# Fitting an antibody to an Aspergillus ABM domain

Prolines and methionines offer a binder nonpolar surface to cover, but when they lie beside charged side chains and exposed backbone, covering them has a price. Any polar group that loses its water needs a new partner. That is the problem at this site on an ABM domain-containing protein from Aspergillus, where a loop, a helix and neighboring strands come together.

The target sequence is: MSSDAIYNIVKLVPKPGKYDEVVEAFAALAKHIETHEPKTQIYFAIRPEGTDELIIVEKYTDAANLKEHALTQEFKNFSRRLAPCLAQPPEMKRSKFLTGFDGRSKI

The binder is an antibody Fv, which starts as: VH: EVQLVQSGAEVKKPGASVKVSCKASGYNFIMNLHHWVRQAPGQGLEWIGGIMLLMDARFYRRKFQGRVTMTADTSTSTVYMELSSLRSEDTAVYYCARARNGKNYFDYWGQGTLVTVSS VL: DVQVTQSPSSLSASVGDRVTITCRSSESLLDGDGINRLSWYLHKPGKAPQLLIYEASNRASGVPDRFSGSGSGTDFTLTISSLQPEDFATYYCQQGRKIPLTFGQGTKVEIK

The predicted pose of the binder on its target:
């Protein structure tokens, strides 16, 4: 039942000159998740136009999936690499699905 | 009711370490950020650093980098700040403070912990 | 680092007076979301600081409406429209735009 799914929206604000390093750190983590964490259904970053910010969109199957992800060494390595690159602490909005769709079914 | 309750006053010698605790209640401990701010006698407020549990991230003011460690125990909803290699100028009242996720202002504060460093 | 400087460092006032404290930032505090990351605190000896104003102009819960904040970018003002006996304290501005988070040096409001 999709009512167990957990969404996170995360805003990252890199220091001047650190944008590419933040993107690189995220890309490494996302690649690991894609290969090794199949219960994580969405994990990408986007750039709001006119900004030097990143918005990360995440979807986990359930709370157990999120907890397992948060305890991985790869996530801890990402956080350690990320922290000195940020001008502000991350902002995370943990969310529940409300309405719409996040994937298209094919016939 | 939101509360932050800190451990009691400490007296230390130069070169020692101190670990101050801050027990949180009345809110979602993990979803909020916890910061430490100090005030030396006759001085203003000085931010030391903060911890974001959701991302296992720590942010320290550079002058404390290498001397400060912030940790938490989620089972007791308690954050800790440990400051090592103490000097007389570290004598201050140390406050823990809460910031909501994505907010960099402190809406609730602990009562303060006096740390005195004397020879 | 972003520095914030308060003016005046101290002032003497009577109950009922209008009090104005300014805070100037070395960099703009207007964030990309259109929010000014400036807050004001009241601090009395022996007590924890108390949040008065967040995001430049919003009163924190339980703060009387005689306290107001204004300003944008680099220049901000805390106004107390009619000073009460409990308002004699030290006031601090604090920028929240960039780490390290920094406070002004404080403004002591004393009874005349």
């Amino acid at each position: 039942m999709s009512s167990d799914a957990i969404y996170n929206i995360v805003k990252l604000v890199p220091k001047p000159g650190k944008y590419d390093e933040v993107v690189e750190a995220f890309a490494a983590l996302a690649k690991h998740i894609e290969t090794h964490e199949p219960k994580t259904q969405i994990y990408f970053a986007i750039r709001p136009e006119g900004t030097d910010e990143l918005i990360i969109v995440e979807k986990y199957t359930d709370a157990a999936n999120l907890k397992e992800h948060a305890l991985t060494q790869e996530f801890k390595n990402f956080s350690r690499r990320l922290a000195p690159c940020l001008a502000q602490p991350p902002e995370m909005k943990r969310s529940k699905f409300l309405t719409g769709f996040d994937g298209r079914s094919k016939i | 009711e939101v509360q932050l309750v800190q451990s009691g006053a400490e007296v230390k010698k130069p070169g020692a370490s101190v670990k101050v605790s801050c027990k949180a209640s009345g809110y979602n401990f993990i979803m909020n950020l916890h910061h430490w701010v100090r005030q030396a006698p006759g001085q203003g407020l000085e931010w030391i650093g903060g911890i974001m549990l959701l991302m296992d991230a720590r942010f320290y003011r550079r002058k404390f980098q290498g001397r400060v460690t912030m940790t938490a125990d989620t089972s007791t909803s308690t954050v800790y700040m440990e400051l090592s290699s103490l000097r007389s100028e570290d004598t201050a009242v140390y406050y823990c403070a809460r910031a909501r996720n994505g907010k960099n202002y402190f809406d609730y504060w602990g009562q303060g912990t006096l740390v005195t460093v004397s020879s | 680092d972003v520095q914030v400087t308060q003016s005046p460092s101290s002032l003497s006032a009577s109950v009922g007076d209008r009090v104005t404290i300014t805070c100037r930032s070395s960099e703009s505090l207007l964030d990309g979301d259109g929010i000014n990351r400036l807050s004001w605190y009241l601090h009395k000896p022996g007590k924890a600081p108390q949040l008065l104003i967040y995001e430049a102009s919003n009163r924190a819960s339980g703060v009387p409406d005689r306290f107001s904040g204004s300003g944008s970018g680099t220049d901000f003002t805390l106004t107390i429209s009619s000073l009460q006996p409990e308002d004699f304290a030290t006031y601090y501005c604090q920028q929240g735009r960039k780490i390290p988070l920094t406070f002004g040096q404080g403004t002591k409001v004393e009874i005349k």

Binder residues carry VH or VL, and residues without a chain label belong to the target. Numbering runs sequentially along each chain and follows no antibody scheme. The structures, and the effect of every swap, come from computer prediction rather than measurement. Each variant is compared with the parent sequence, meaning the best design up to that point.

1. VL G32S is a predicted improvement, and a large one. Glycine at this CDR-L1 position makes no lasting contact with the target, whereas serine offers a hydroxyl that hydrogen bonds to E53. A small, neutral donor suits a carboxylate, and the new bond plausibly explains the gain, even though VH M55 loses its contact with F75. The swap joins the parent sequence.

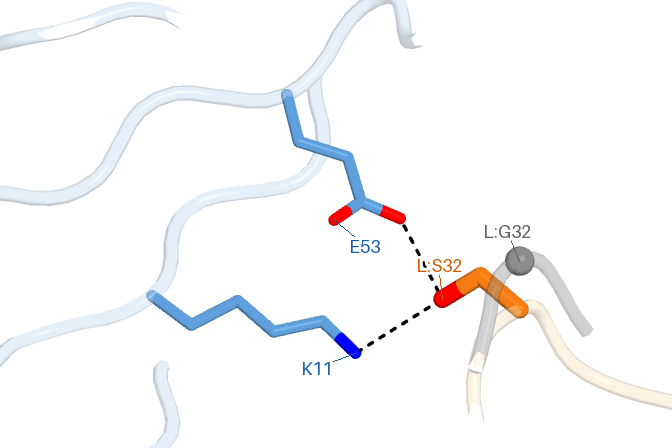
VL G32S near K11 and E53, with the old residue in gray, the new one in orange and target residues in blue. Each close-up shows one of several predicted models, with close polar atoms joined by dashes; some don't hold up in repeat predictions, and the text doesn't count them.

2. After VH N104L, the binder is expected to bind much more loosely. The CDR-H3 asparagine only grazes P89, while leucine rests against it. Other contacts shift too: VH M55 trades M92 for F75 and F78, and VL D31 gives up its hydrogen bond to Q88 while gaining a salt bridge with K11. The extra packing may come at the cost of a better arrangement across the site, and the parent sequence stays.

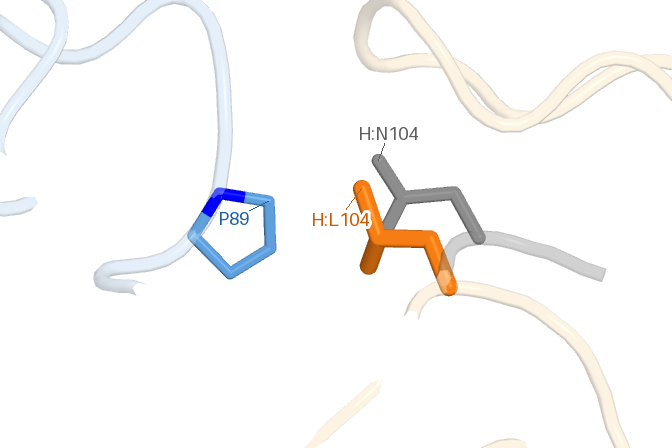
VH N104L beside the target's P89.

3. The VH N104F variant is predicted to engage the target far less strongly than the parent sequence does. Phenylalanine lies against both Q88 and P89, where asparagine hardly reaches the proline, so the contacts alone do not explain the loss. One possibility is that a purely nonpolar group covers polar atoms of this loop without giving them a partner. Asparagine stays.

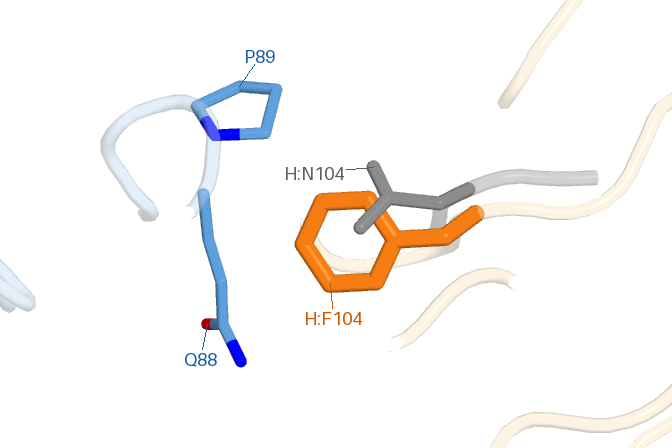
VH N104F with the target's Q88 and P89.

4. VH N101Y is expected to make the binder far less potent at binding the target. In the parent sequence, this CDR-H3 asparagine sits against M92 and hydrogen bonds to its backbone. The variant cannot be placed reliably on the target, so its contacts are unknown. A long aromatic side chain probably cannot reproduce the short amide's bond, and the swap is dropped.

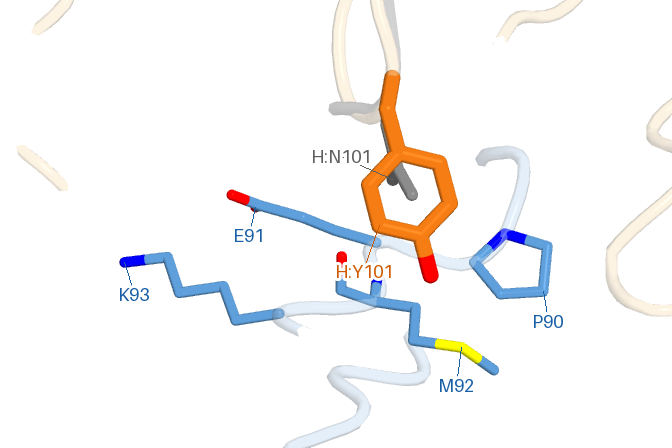
VH N101Y laid onto the parent sequence's pose, near the target's P90, E91, M92 and K93.

5. VH A57G with VL S32D is a predicted impairment, and a severe one. The alanine has no stable target contact, the serine bonds to E53, and the variant has no dependable binding position. Aspartate would put a negative charge beside that glutamate, while glycine could loosen CDR-H2. Either might be responsible, and neither is kept.

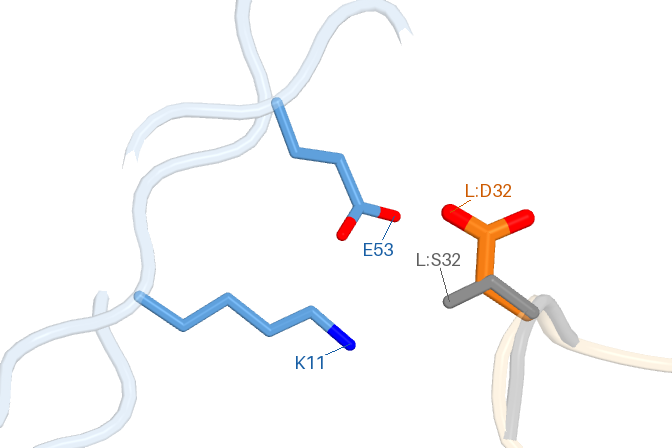
VL S32D superimposed on the parent sequence's pose, with the target's K11 and E53.

6. After VH M52D and VH N101S, the binder is expected to hold on far more weakly. Both original residues have clear roles, with VH M52 covering P90 and VH N101 bonding to the backbone of M92. The modelled complex is too uncertain to show what replaces them. Aspartate is a poor match for a proline ring, and serine may be too short for the backbone bond, but their effects cannot be separated. The parent sequence is unchanged.

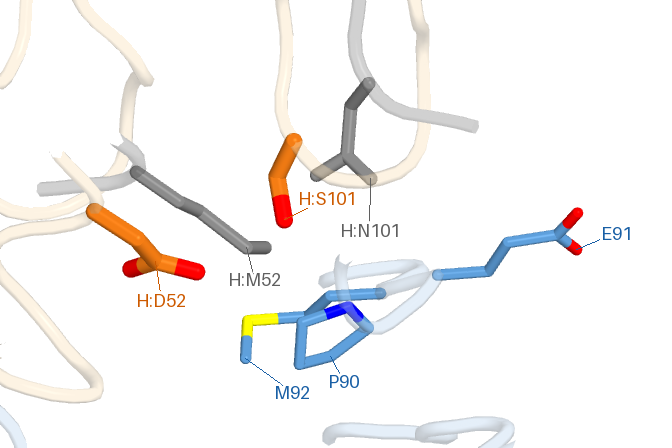
VH M52D and VH N101S with the target's P90, E91 and M92.

7. The VH N104V variant is predicted to engage the target less strongly than the parent sequence does, though the drop is milder than with leucine or phenylalanine. Valine, like asparagine, only brushes P89, so the contacts offer no clear cause. Since the two are similar in size, the loss of polarity may matter here. Valine is set aside.

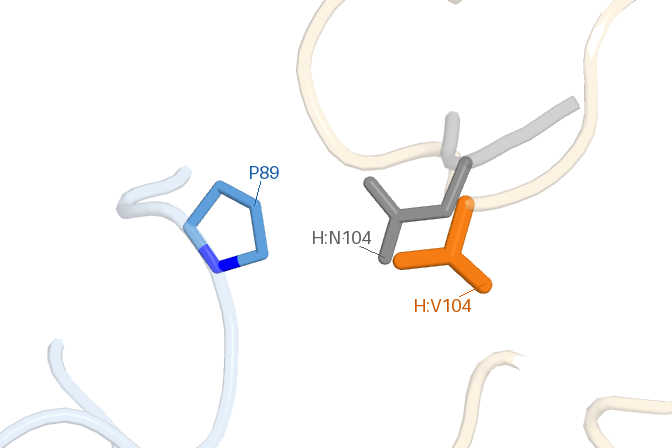
VH N104V next to the target's P89.

8. Together, VH M52I and VH D56S leave the binder with much weaker predicted binding. In the parent sequence, the methionine lies on P90 and the aspartate just skims K76 and S79. No trustworthy pose emerges for the variant. Branched isoleucine may fit the proline less well than flexible methionine, or the aspartate may help through its attraction to K76. Both swaps are discarded, with the cause unresolved.

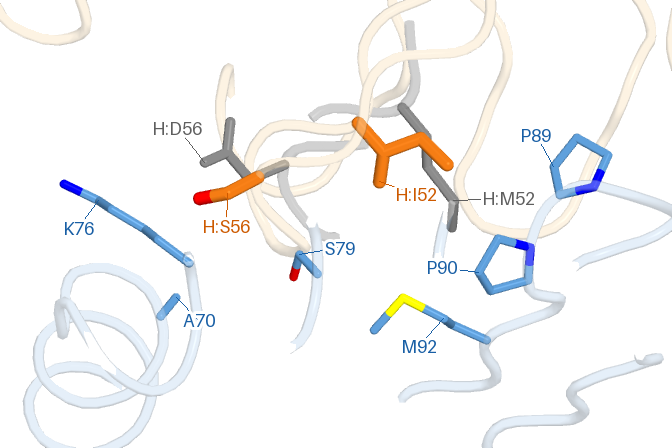
VH M52I and VH D56S among target residues including K76, S79, P90 and M92.

9. VH L54W plus VL S32K is a predicted impairment, by a wide margin. Beforehand, the leucine contacts M92 and the serine bonds to E53. Afterward, the binder's placement is uncertain. Lysine looks like a natural partner for E53, but the positive K11 is also nearby, and tryptophan may be too bulky beside M92. Neither swap can be blamed alone, and neither goes forward.

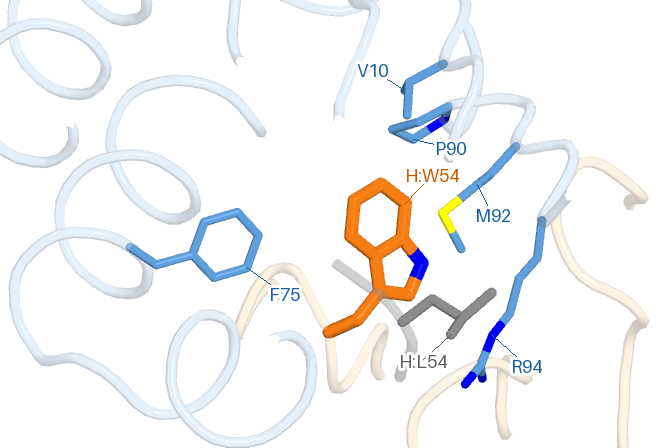
VH L54W with the target's V10, F75, P90, M92 and R94.

10. After VH M31E and VL L101F, the binder is predicted to bind more tightly. The CDR-H1 methionine rests against R94, and the glutamate replacing it finds no steady partner, despite its complementary charge. In CDR-L3, phenylalanine reaches P89, where leucine has no lasting contact, and elsewhere VH M55 regains F75. Aromatic faces pair well with proline rings, which makes phenylalanine an appealing explanation, although it is not tested alone. Both swaps enter the parent sequence.

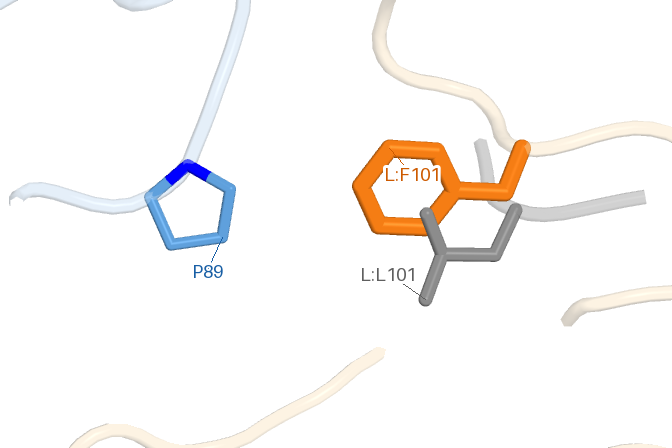
VL L101F beside the target's P89.

11. The variant with VH L54Q and VH A57L is predicted to engage the target more strongly than the parent sequence does. Glutamine keeps the contact with M92. At VH 57, alanine scarcely reaches A83, but leucine settles against S79, A83 and P90, spanning helix and loop. VH M55 also picks up V10 and VH N101 picks up E91, while VH F59 lets go of A83 and P90. Fuller packing by CDR-H2 may explain the gain, but the credit belongs to the pair, and both are carried forward.

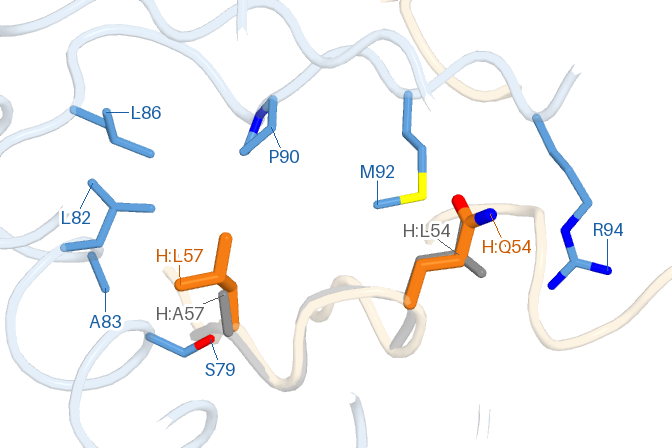
VH L54Q and VH A57L with target residues including S79, A83, P90 and M92.

12. VH N104Y is expected to make the binder neither more nor less potent at binding the target. Asparagine now lightly touches Q88 and P89. Tyrosine presses against both and hydrogen bonds to the backbone of P89, while VH L57 gains L82. The contrast with phenylalanine suggests that the hydroxyl offsets the cost of placing a ring here, although the parent sequence has also changed since that variant. With no clear gain, asparagine remains.

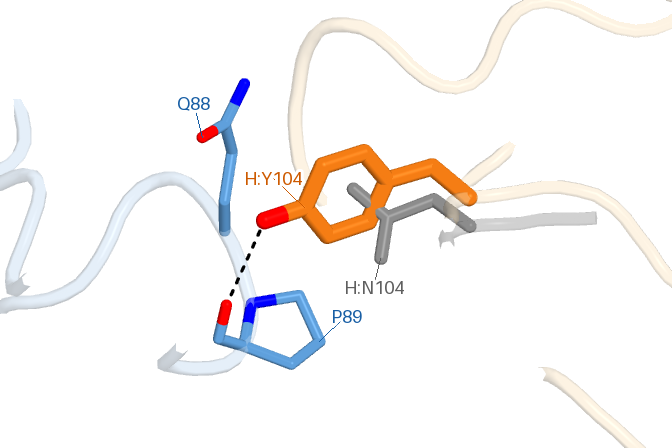
VH N104Y alongside the target's Q88 and P89.

13. VH F59G is a predicted impairment. The CDR-H2 phenylalanine covers L86 and P89, and glycine has no side chain with which to reach either. VH M55 also loses V10. The ring appears to supply useful nonpolar contact and may steady its neighbors, so the parent sequence keeps it.

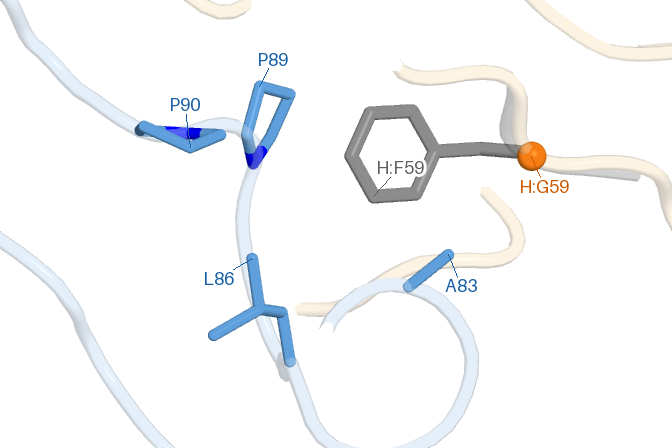
VH F59G with the target's A83, L86, P89 and P90.

14. After VL R37D, the binder is expected to bind as before. The CDR-L1 arginine sits near K11, positive against positive. Aspartate removes that pairing without making a stable contact of its own, and VL D33 forms a salt bridge with K11. VL D31 no longer sits close to the like-charged E53, but it loses its hydrogen bond to Q88, and VH N101 loses E91. The gains and losses may simply cancel, and the swap is not adopted.

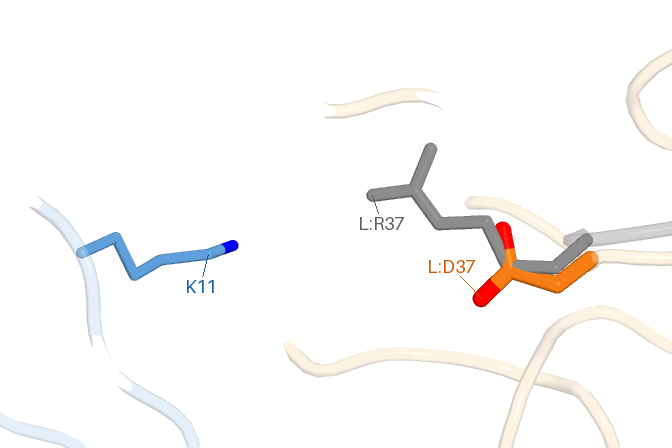
VL R37D near the target's K11.

15. The VL K98Y variant is predicted to engage the target about as strongly as the parent sequence does. Lysine in CDR-L3 makes only glancing contact with A87, while tyrosine leans on it, and VH F59 regains A83. Covering more of a small alanine seems to add little, and the lysine stays.

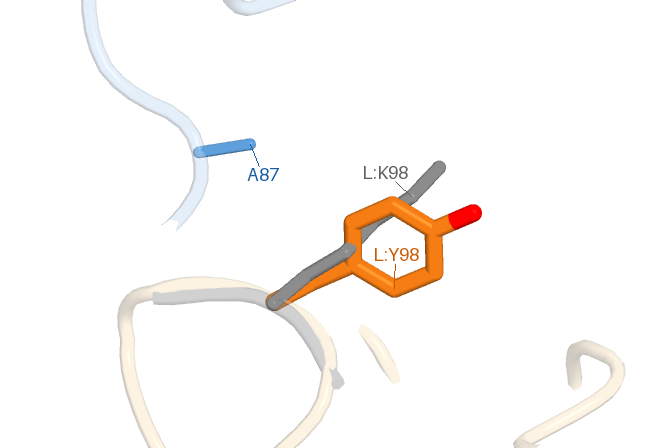
VL K98Y beside the target's A87.

The best design overall is variant 11, which carries VH M31E, VH L54Q, VH A57L, VL G32S and VL L101F. Its interface is modelled with confidence, and its predicted binding is far better than that of the starting design.

Its sequence is: VH: EVQLVQSGAEVKKPGASVKVSCKASGYNFIENLHHWVRQAPGQGLEWIGGIMLQMDLRFYRRKFQGRVTMTADTSTSTVYMELSSLRSEDTAVYYCARARNGKNYFDYWGQGTLVTVSS VL: DVQVTQSPSSLSASVGDRVTITCRSSESLLDSDGINRLSWYLHKPGKAPQLLIYEASNRASGVPDRFSGSGSGTDFTLTISSLQPEDFATYYCQQGRKIPFTFGQGTKVEIK

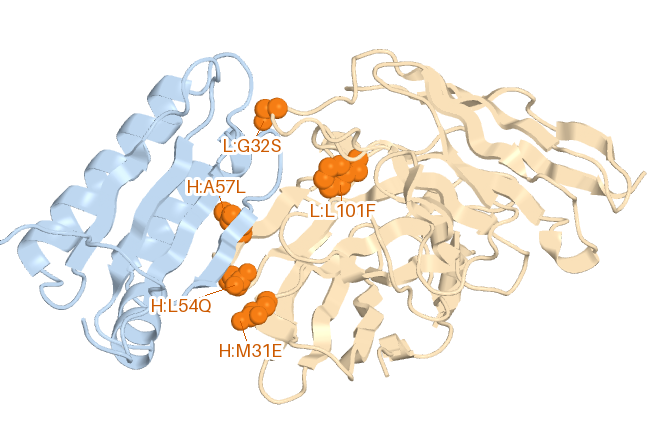
The whole final complex, with the target in pale blue, the binder in pale orange and side chains that differ from the start as orange spheres.

So what does this target want? At the center, the predictions favor nonpolar side chains around its two prolines. VH L33, VH F59, VL I99 and VL F101 surround P89, while VH M52, VH M55 and VH L57 cover P90, with the last two also reaching the helix. Leucine and glutamine both make the contact from VH 54 to M92.

Around that core, the predictions favor small, well-placed polar groups: serine at VL 32 for E53, and asparagine at VH 101 for the backbone of M92. The binder's own backbone adds hydrogen bonds from VH M55 to S79, VL R97 to Q88 and VL I99 to A87. At VH 104, the favored side chains are asparagine and tyrosine, both of which can hydrogen bond.

The predictions argue against purely nonpolar residues at VH 104, tyrosine at VH 101 and stripping the ring from VH 59. More tentatively, because these swaps come in pairs, they disfavor a charge at VL 32, tryptophan at VH 54, and aspartate or isoleucine at VH 52. Extra contact alone does not reliably help, and the favored designs cover the prolines while keeping the nearby polar groups paired.